Biochemist: The target is a helix-turn-helix domain-containing protein from Bacillaceae: MTKFVFANVDELREFMDKEVITTSEAIEIIGCSRQNLKQLVDHKTLNPIKSTNRDRLFLRKDIEGYKKKR

The starting nanobody, numbered sequentially, is: QVQLVESGGGLVQTGDSLRLSCAASGRTSDILLMGWFRQAPGKERELVAAIFETSDVKYYADFAKGRFTISRDNAKNMLYLRMSSLKPEDTAVYYCAAVVITFRGGRKKTYFYWGQGTQVTVSS

Structural biologist: All structures and effects on binding here are computed judgments of a modelled interface, not measurements.

Biochemist: What does T to R at position 110, in the binder's CDR3, do?

Structural biologist: T110 touches target M16 and hydrogen-bonds with R13 and D17. Predicted affinity holds steady, so the starting design remains our template, the best so far. R110 forms a salt bridge with D17, perhaps offset by the nearby positive R13.

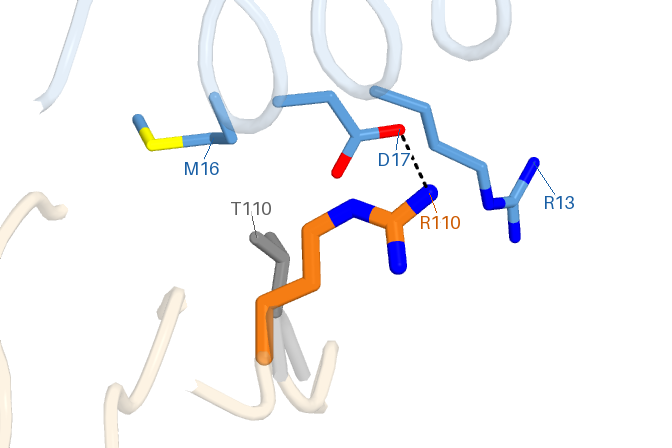
T to R at position 110 beside target R13, M16 and D17, with the old side chain gray, the new orange and the target blue. These views use one predicted model apiece and draw its polar contacts as dashes; some don't hold up in repeat predictions, and the text doesn't count them.

Biochemist: And F to L at position 52 with T to E at position 54, in CDR2?

Structural biologist: F52 rests against target F15, M16, I49 and L59, while T54 grazes I49. The pair is predicted to strengthen binding and becomes the template. L52 keeps only I49, but E54 salt-bridges to target K50 and hydrogen-bonds to the S51 backbone. Charge pairing may help, though neither edit is tested alone.

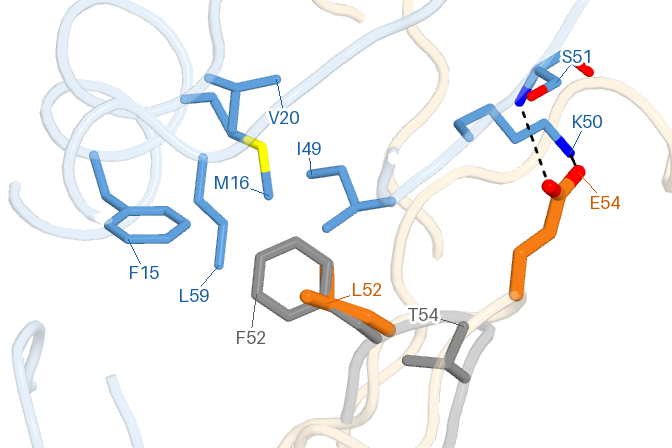
F to L at position 52 and T to E at position 54, near target F15, I49, K50 and S51.

Biochemist: What about L to F at position 32, in CDR1, with K to R at position 108, in CDR3?

Structural biologist: L32 touches target M16, V20, I49 and K50; K108 hydrogen-bonds to the M16 and V20 backbones. Predicted affinity falls. Those contacts survive and F32 adds target L57, but binder L33 loses L12 and M16. The ring may displace its neighbor, although R108 could also contribute.

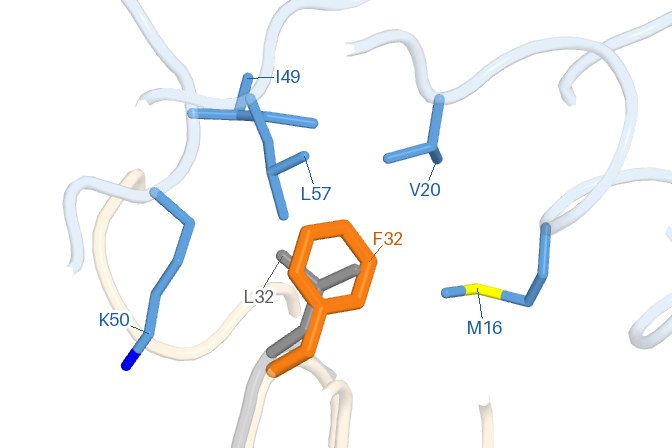
L to F at position 32, near target M16, V20, I49 and K50.

Biochemist: Suppose the only edit is L to Y at position 32?

Structural biologist: Replacing that same leucine is predicted to weaken binding sharply. Y32 touches target K50 and L57 but loses M16, V20 and I49. A bulky, polar-tipped ring probably fits this greasy patch poorly.

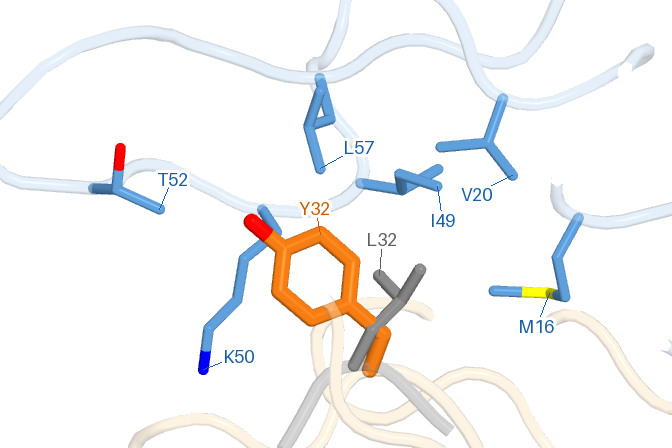
L to Y at position 32, near target M16, K50 and L57.

Biochemist: How does F to Y at position 112, in CDR3, fare?

Structural biologist: F112 lies against L12 and R13 on a target helix. Predicted affinity rises, making this candidate the template. Y112 adds target M16, and binder V99 gains L12. The ring seems to settle better along the helix, with no new hydrogen bond evident.

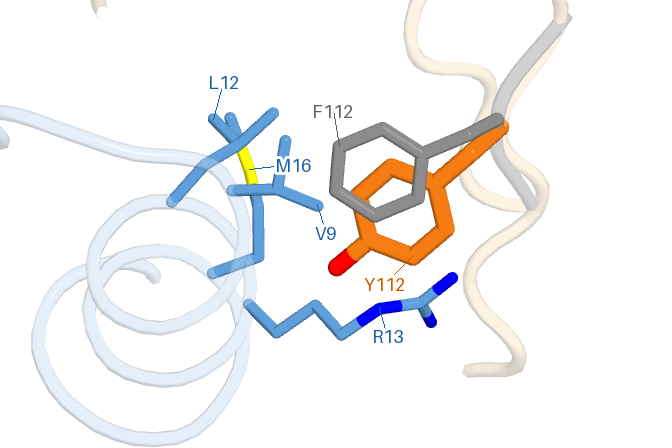
F to Y at position 112, near target L12, R13 and M16.

Biochemist: And T to V at position 110?

Structural biologist: In this template, T110 touches only target M16. Predicted binding is essentially unchanged, so the template stays. Valine keeps that contact, suggesting the threonine hydroxyl is dispensable.

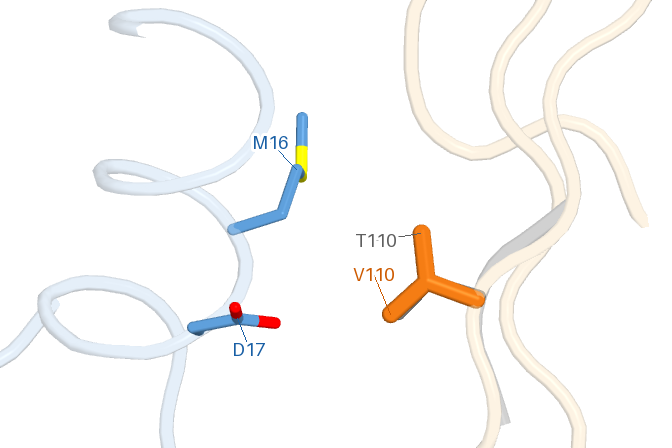
T to V at position 110, near target M16 and D17.

Biochemist: What happens with A to F at position 50, in CDR2?

Structural biologist: A50 meets F6 in a target loop. Predicted affinity stays level, and the edit is dropped. F50 also touches only F6, so the added bulk apparently finds no further partner.

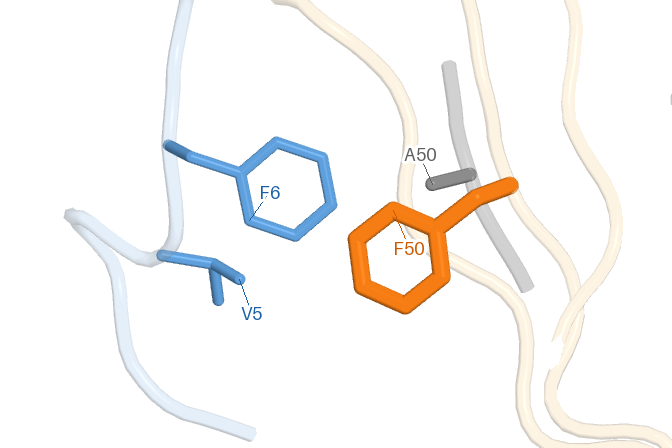
A to F at position 50, near target V5 and F6.

Biochemist: And L to M at position 52?

Structural biologist: L52 contacts target I49. No real change in binding is predicted, and leucine stays. Methionine also reaches target F15, but either hydrophobic chain seems to serve.

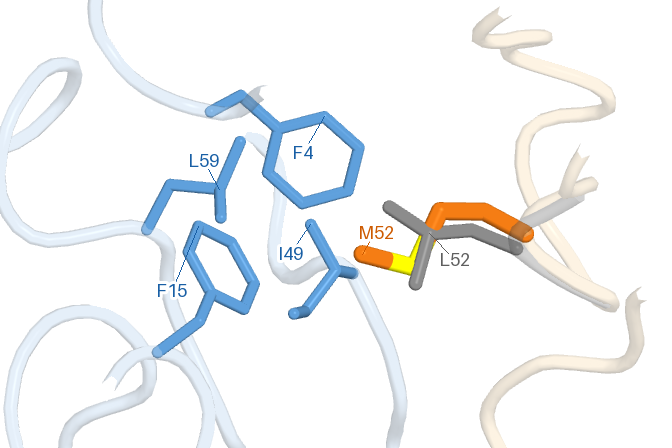
L to M at position 52, near target F15 and I49.

Biochemist: What about L to V at position 32?

Structural biologist: L32 now touches target M16, I49 and K50. Predicted affinity is about the same, leaving the template unchanged. V32 contacts M16 and L57, while binder E54 loses its salt bridge. A smaller hydrophobic residue appears tolerable here.

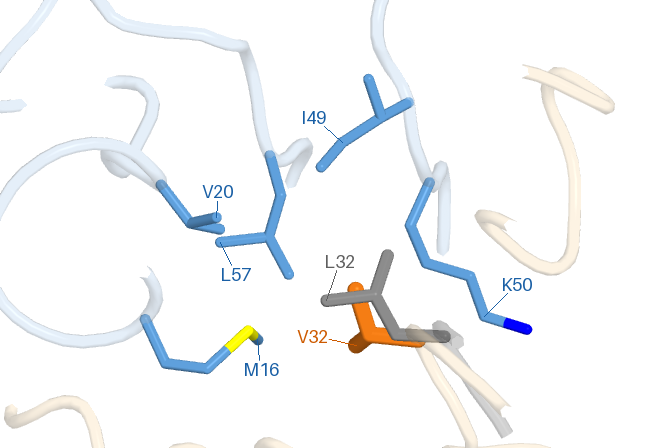
L to V at position 32, near target M16, I49 and L57.

Biochemist: Take V to I at position 99 with I to F at position 101, in CDR3.

Structural biologist: V99 touches target L12 and M16; I101 touches V20 and L57. Together the edits are predicted to weaken binding. I99 keeps both partners, whereas F101 loses V20. Extra bulk at either position may disturb the fit.

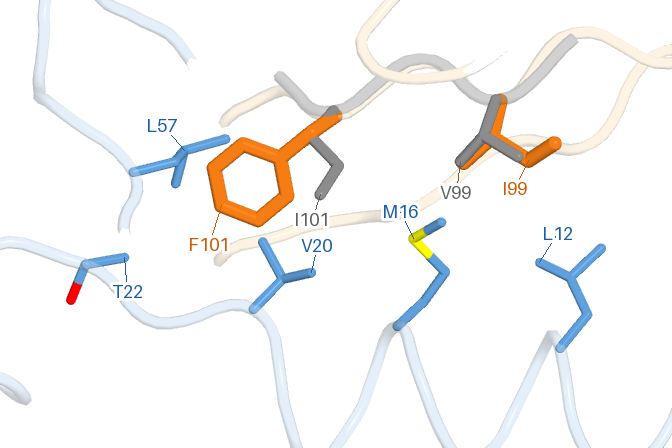
V to I at position 99 and I to F at position 101, near target L12, M16, V20 and L57.

Biochemist: And S to L at position 55, in CDR2, with V to N at position 99?

Structural biologist: S55 only brushes target I49, while V99 sits against L12 and M16. Predicted affinity falls steeply, and no reliable arrangement of the complex emerges. Polar asparagine may suit that hydrophobic pair poorly, but L55 could share the responsibility.

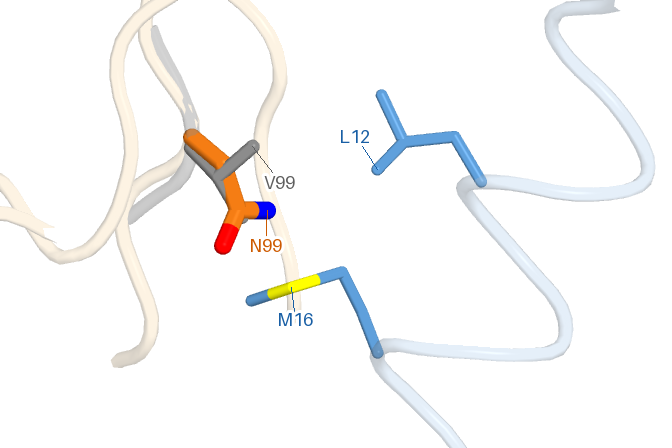
V to N at position 99, near target L12 and M16.

Biochemist: What does V to W at position 99 do alone?

Structural biologist: Replacing the valine beside target L12 and M16 is predicted to weaken binding greatly. W99 keeps only M16, and binder K108 loses a hydrogen bond to that residue's backbone. Tryptophan is probably too large for the space.

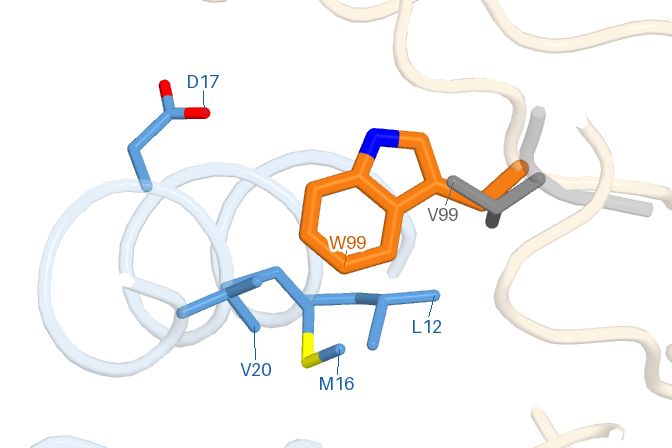
V to W at position 99, near target L12 and M16.

Biochemist: How about E to D at position 54 with Y to F at position 112?

Structural biologist: E54 engages target K50 and S51; Y112 covers L12, R13 and M16. Predicted affinity drops sharply. The shorter D54 keeps the salt bridge but loses the S51 hydrogen bond, while F112 trades M16 for V9. Undoing the tyrosine's earlier gain probably compounds a loss of reach at 54.

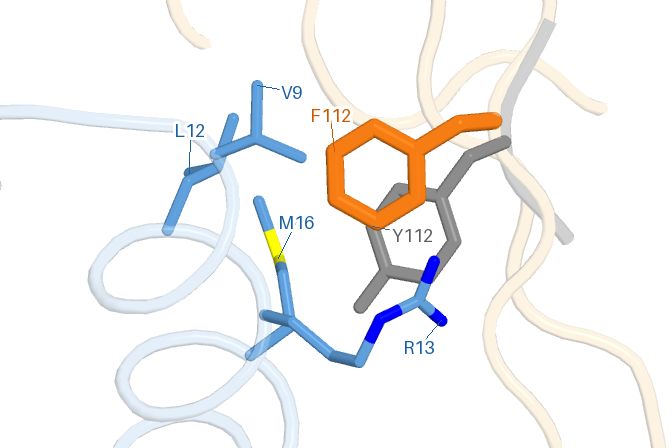
Y to F at position 112, near target V9, L12, R13 and M16.

Biochemist: And D to G at position 56, in CDR2, with Y to F at position 112?

Structural biologist: D56 has no consistent target partner, unlike Y112 on the helix. This candidate is predicted to bind much more weakly. F112 loses target M16, and G56 makes no steady contact either. Glycine might loosen the loop, but the contacts don't explain so large a fall.

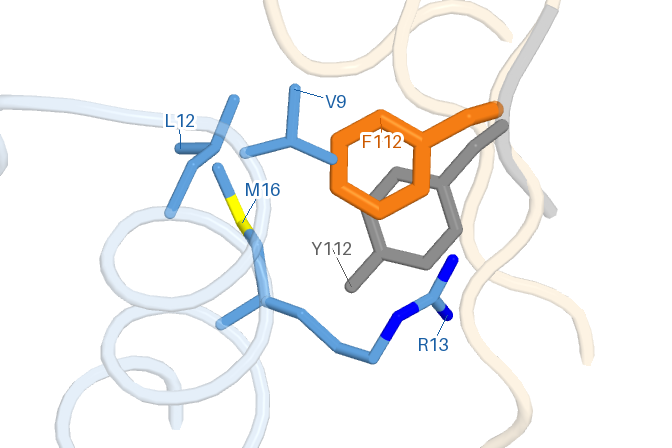
Y to F at position 112, near target L12, R13 and M16.

Biochemist: What if K to Q at position 108 accompanies Y to F at position 112?

Structural biologist: K108 hydrogen-bonds to the target's M16 and V20 backbones and touches T22; Y112 lies along the helix. Predicted affinity falls. Q108 keeps the M16 bond and adds one to D17, but loses V20 and T22. F112 again loses M16, and that reversal alone could account for the decline.

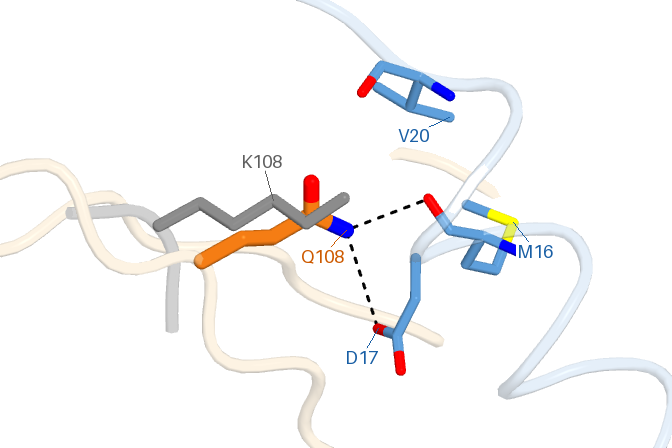
K to Q at position 108, near target M16, D17 and V20, with the old binder laid onto the new pose.

Biochemist: And Y to D at position 112?

Structural biologist: Removing the ring from target L12, R13 and M16 is predicted to weaken binding severely. D112 gains a salt bridge with R13, which apparently cannot replace the lost packing.

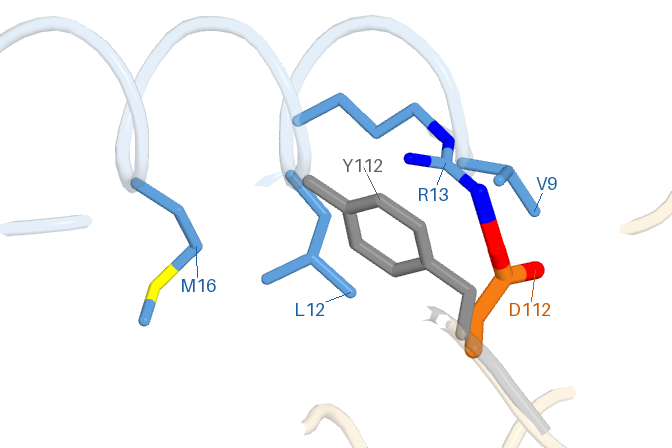
Y to D at position 112, near target L12, R13 and M16.

Biochemist: Consider L to R at position 33, in CDR1, with Y to G at position 112.

Structural biologist: L33 touches target F6 and M16, and Y112 shares M16. Predicted affinity plunges, with no trustworthy binding geometry. Putting charge on a hydrophobic surface and deleting the ring could each be costly.

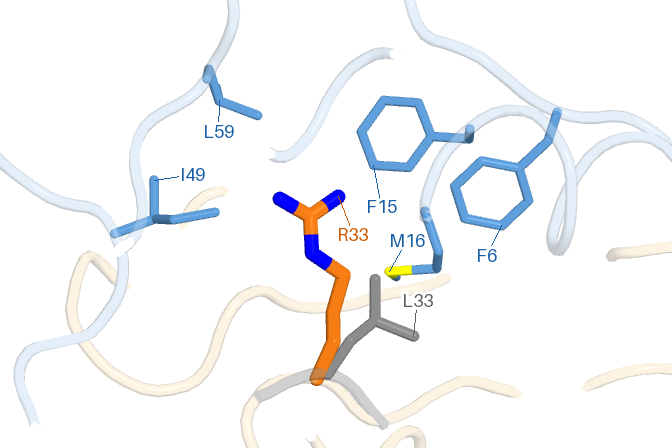
L to R at position 33, near target F6 and M16, with the variant laid onto the earlier design's pose.

Biochemist: And L to R at position 33 with L to Y at position 52?

Structural biologist: These leucines cover target F6 and M16, and I49, respectively. Binding is predicted to weaken drastically, again without a dependable pose. The recurring arginine is a suspect, though it is never tested alone.

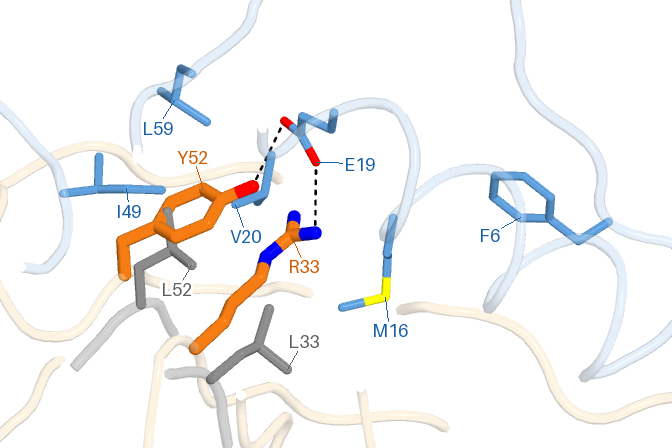
L to R at position 33 and L to Y at position 52, near target F6, M16 and I49.

Biochemist: What about L to V at position 32 with S to V at position 55?

Structural biologist: L32 touches target M16, I49 and K50, while S55 scarcely reaches I49. The pair is predicted to strengthen binding and becomes the template. V32 keeps M16, V55 packs against I49, and binder L52 gains target L59. Since V32 alone made little difference, V55's hydrophobic contact probably supplies the gain, perhaps aided by its partner edit.

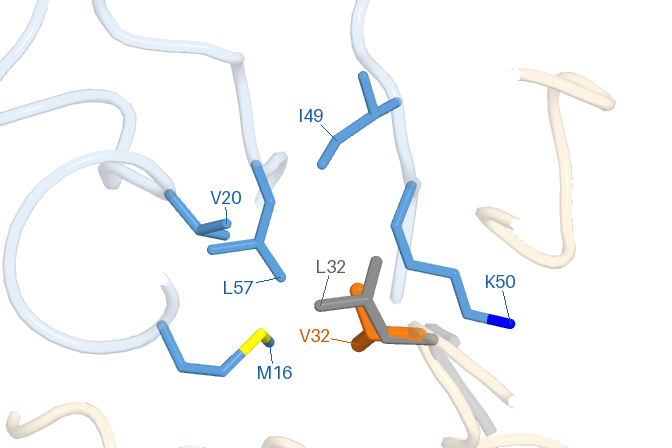
L to V at position 32, near target M16, I49 and K50.

Biochemist: Which design is best overall?

Structural biologist: That last candidate, with a confidently modelled interface and far stronger predicted binding than the start. It carries V32, L52, E54, V55 and Y112: QVQLVESGGGLVQTGDSLRLSCAASGRTSDIVLMGWFRQAPGKERELVAAILEEVDVKYYADFAKGRFTISRDNAKNMLYLRMSSLKPEDTAVYYCAAVVITFRGGRKKTYYYWGQGTQVTVSS

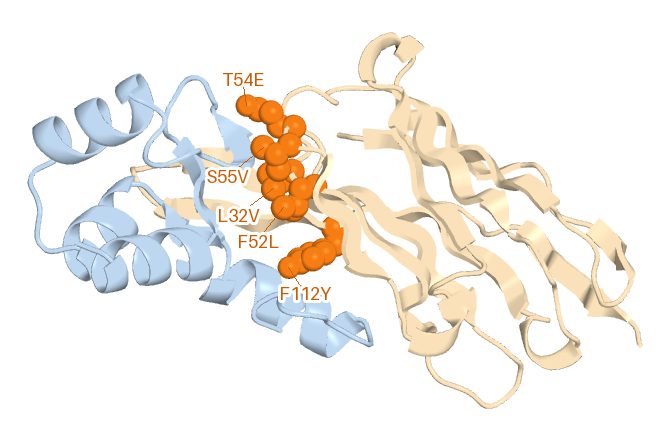
The final complex, target pale blue and binder pale orange, with side chains that differ from the start as orange spheres.

Biochemist: So what does this target want from a binder?

Structural biologist: The predictions favor modest hydrophobic side chains at binder positions 32, 33, 99 and 101, covering target F6, L12, M16 and L57, and at 52 and 55 against I49. They favor tyrosine at 112 along the helix, and a glutamate at 54 that reaches target K50 and S51. Binder K108 supplies hydrogen bonds to the target backbone, and framework F37 and L47 cover the surface around F6. Positions 50 and 110 tolerate the edits tried. The predictions argue against large rings at 32 or 99, against trading the ring at 112 for a salt bridge and, less certainly, against charged or polar residues at 33 and 99.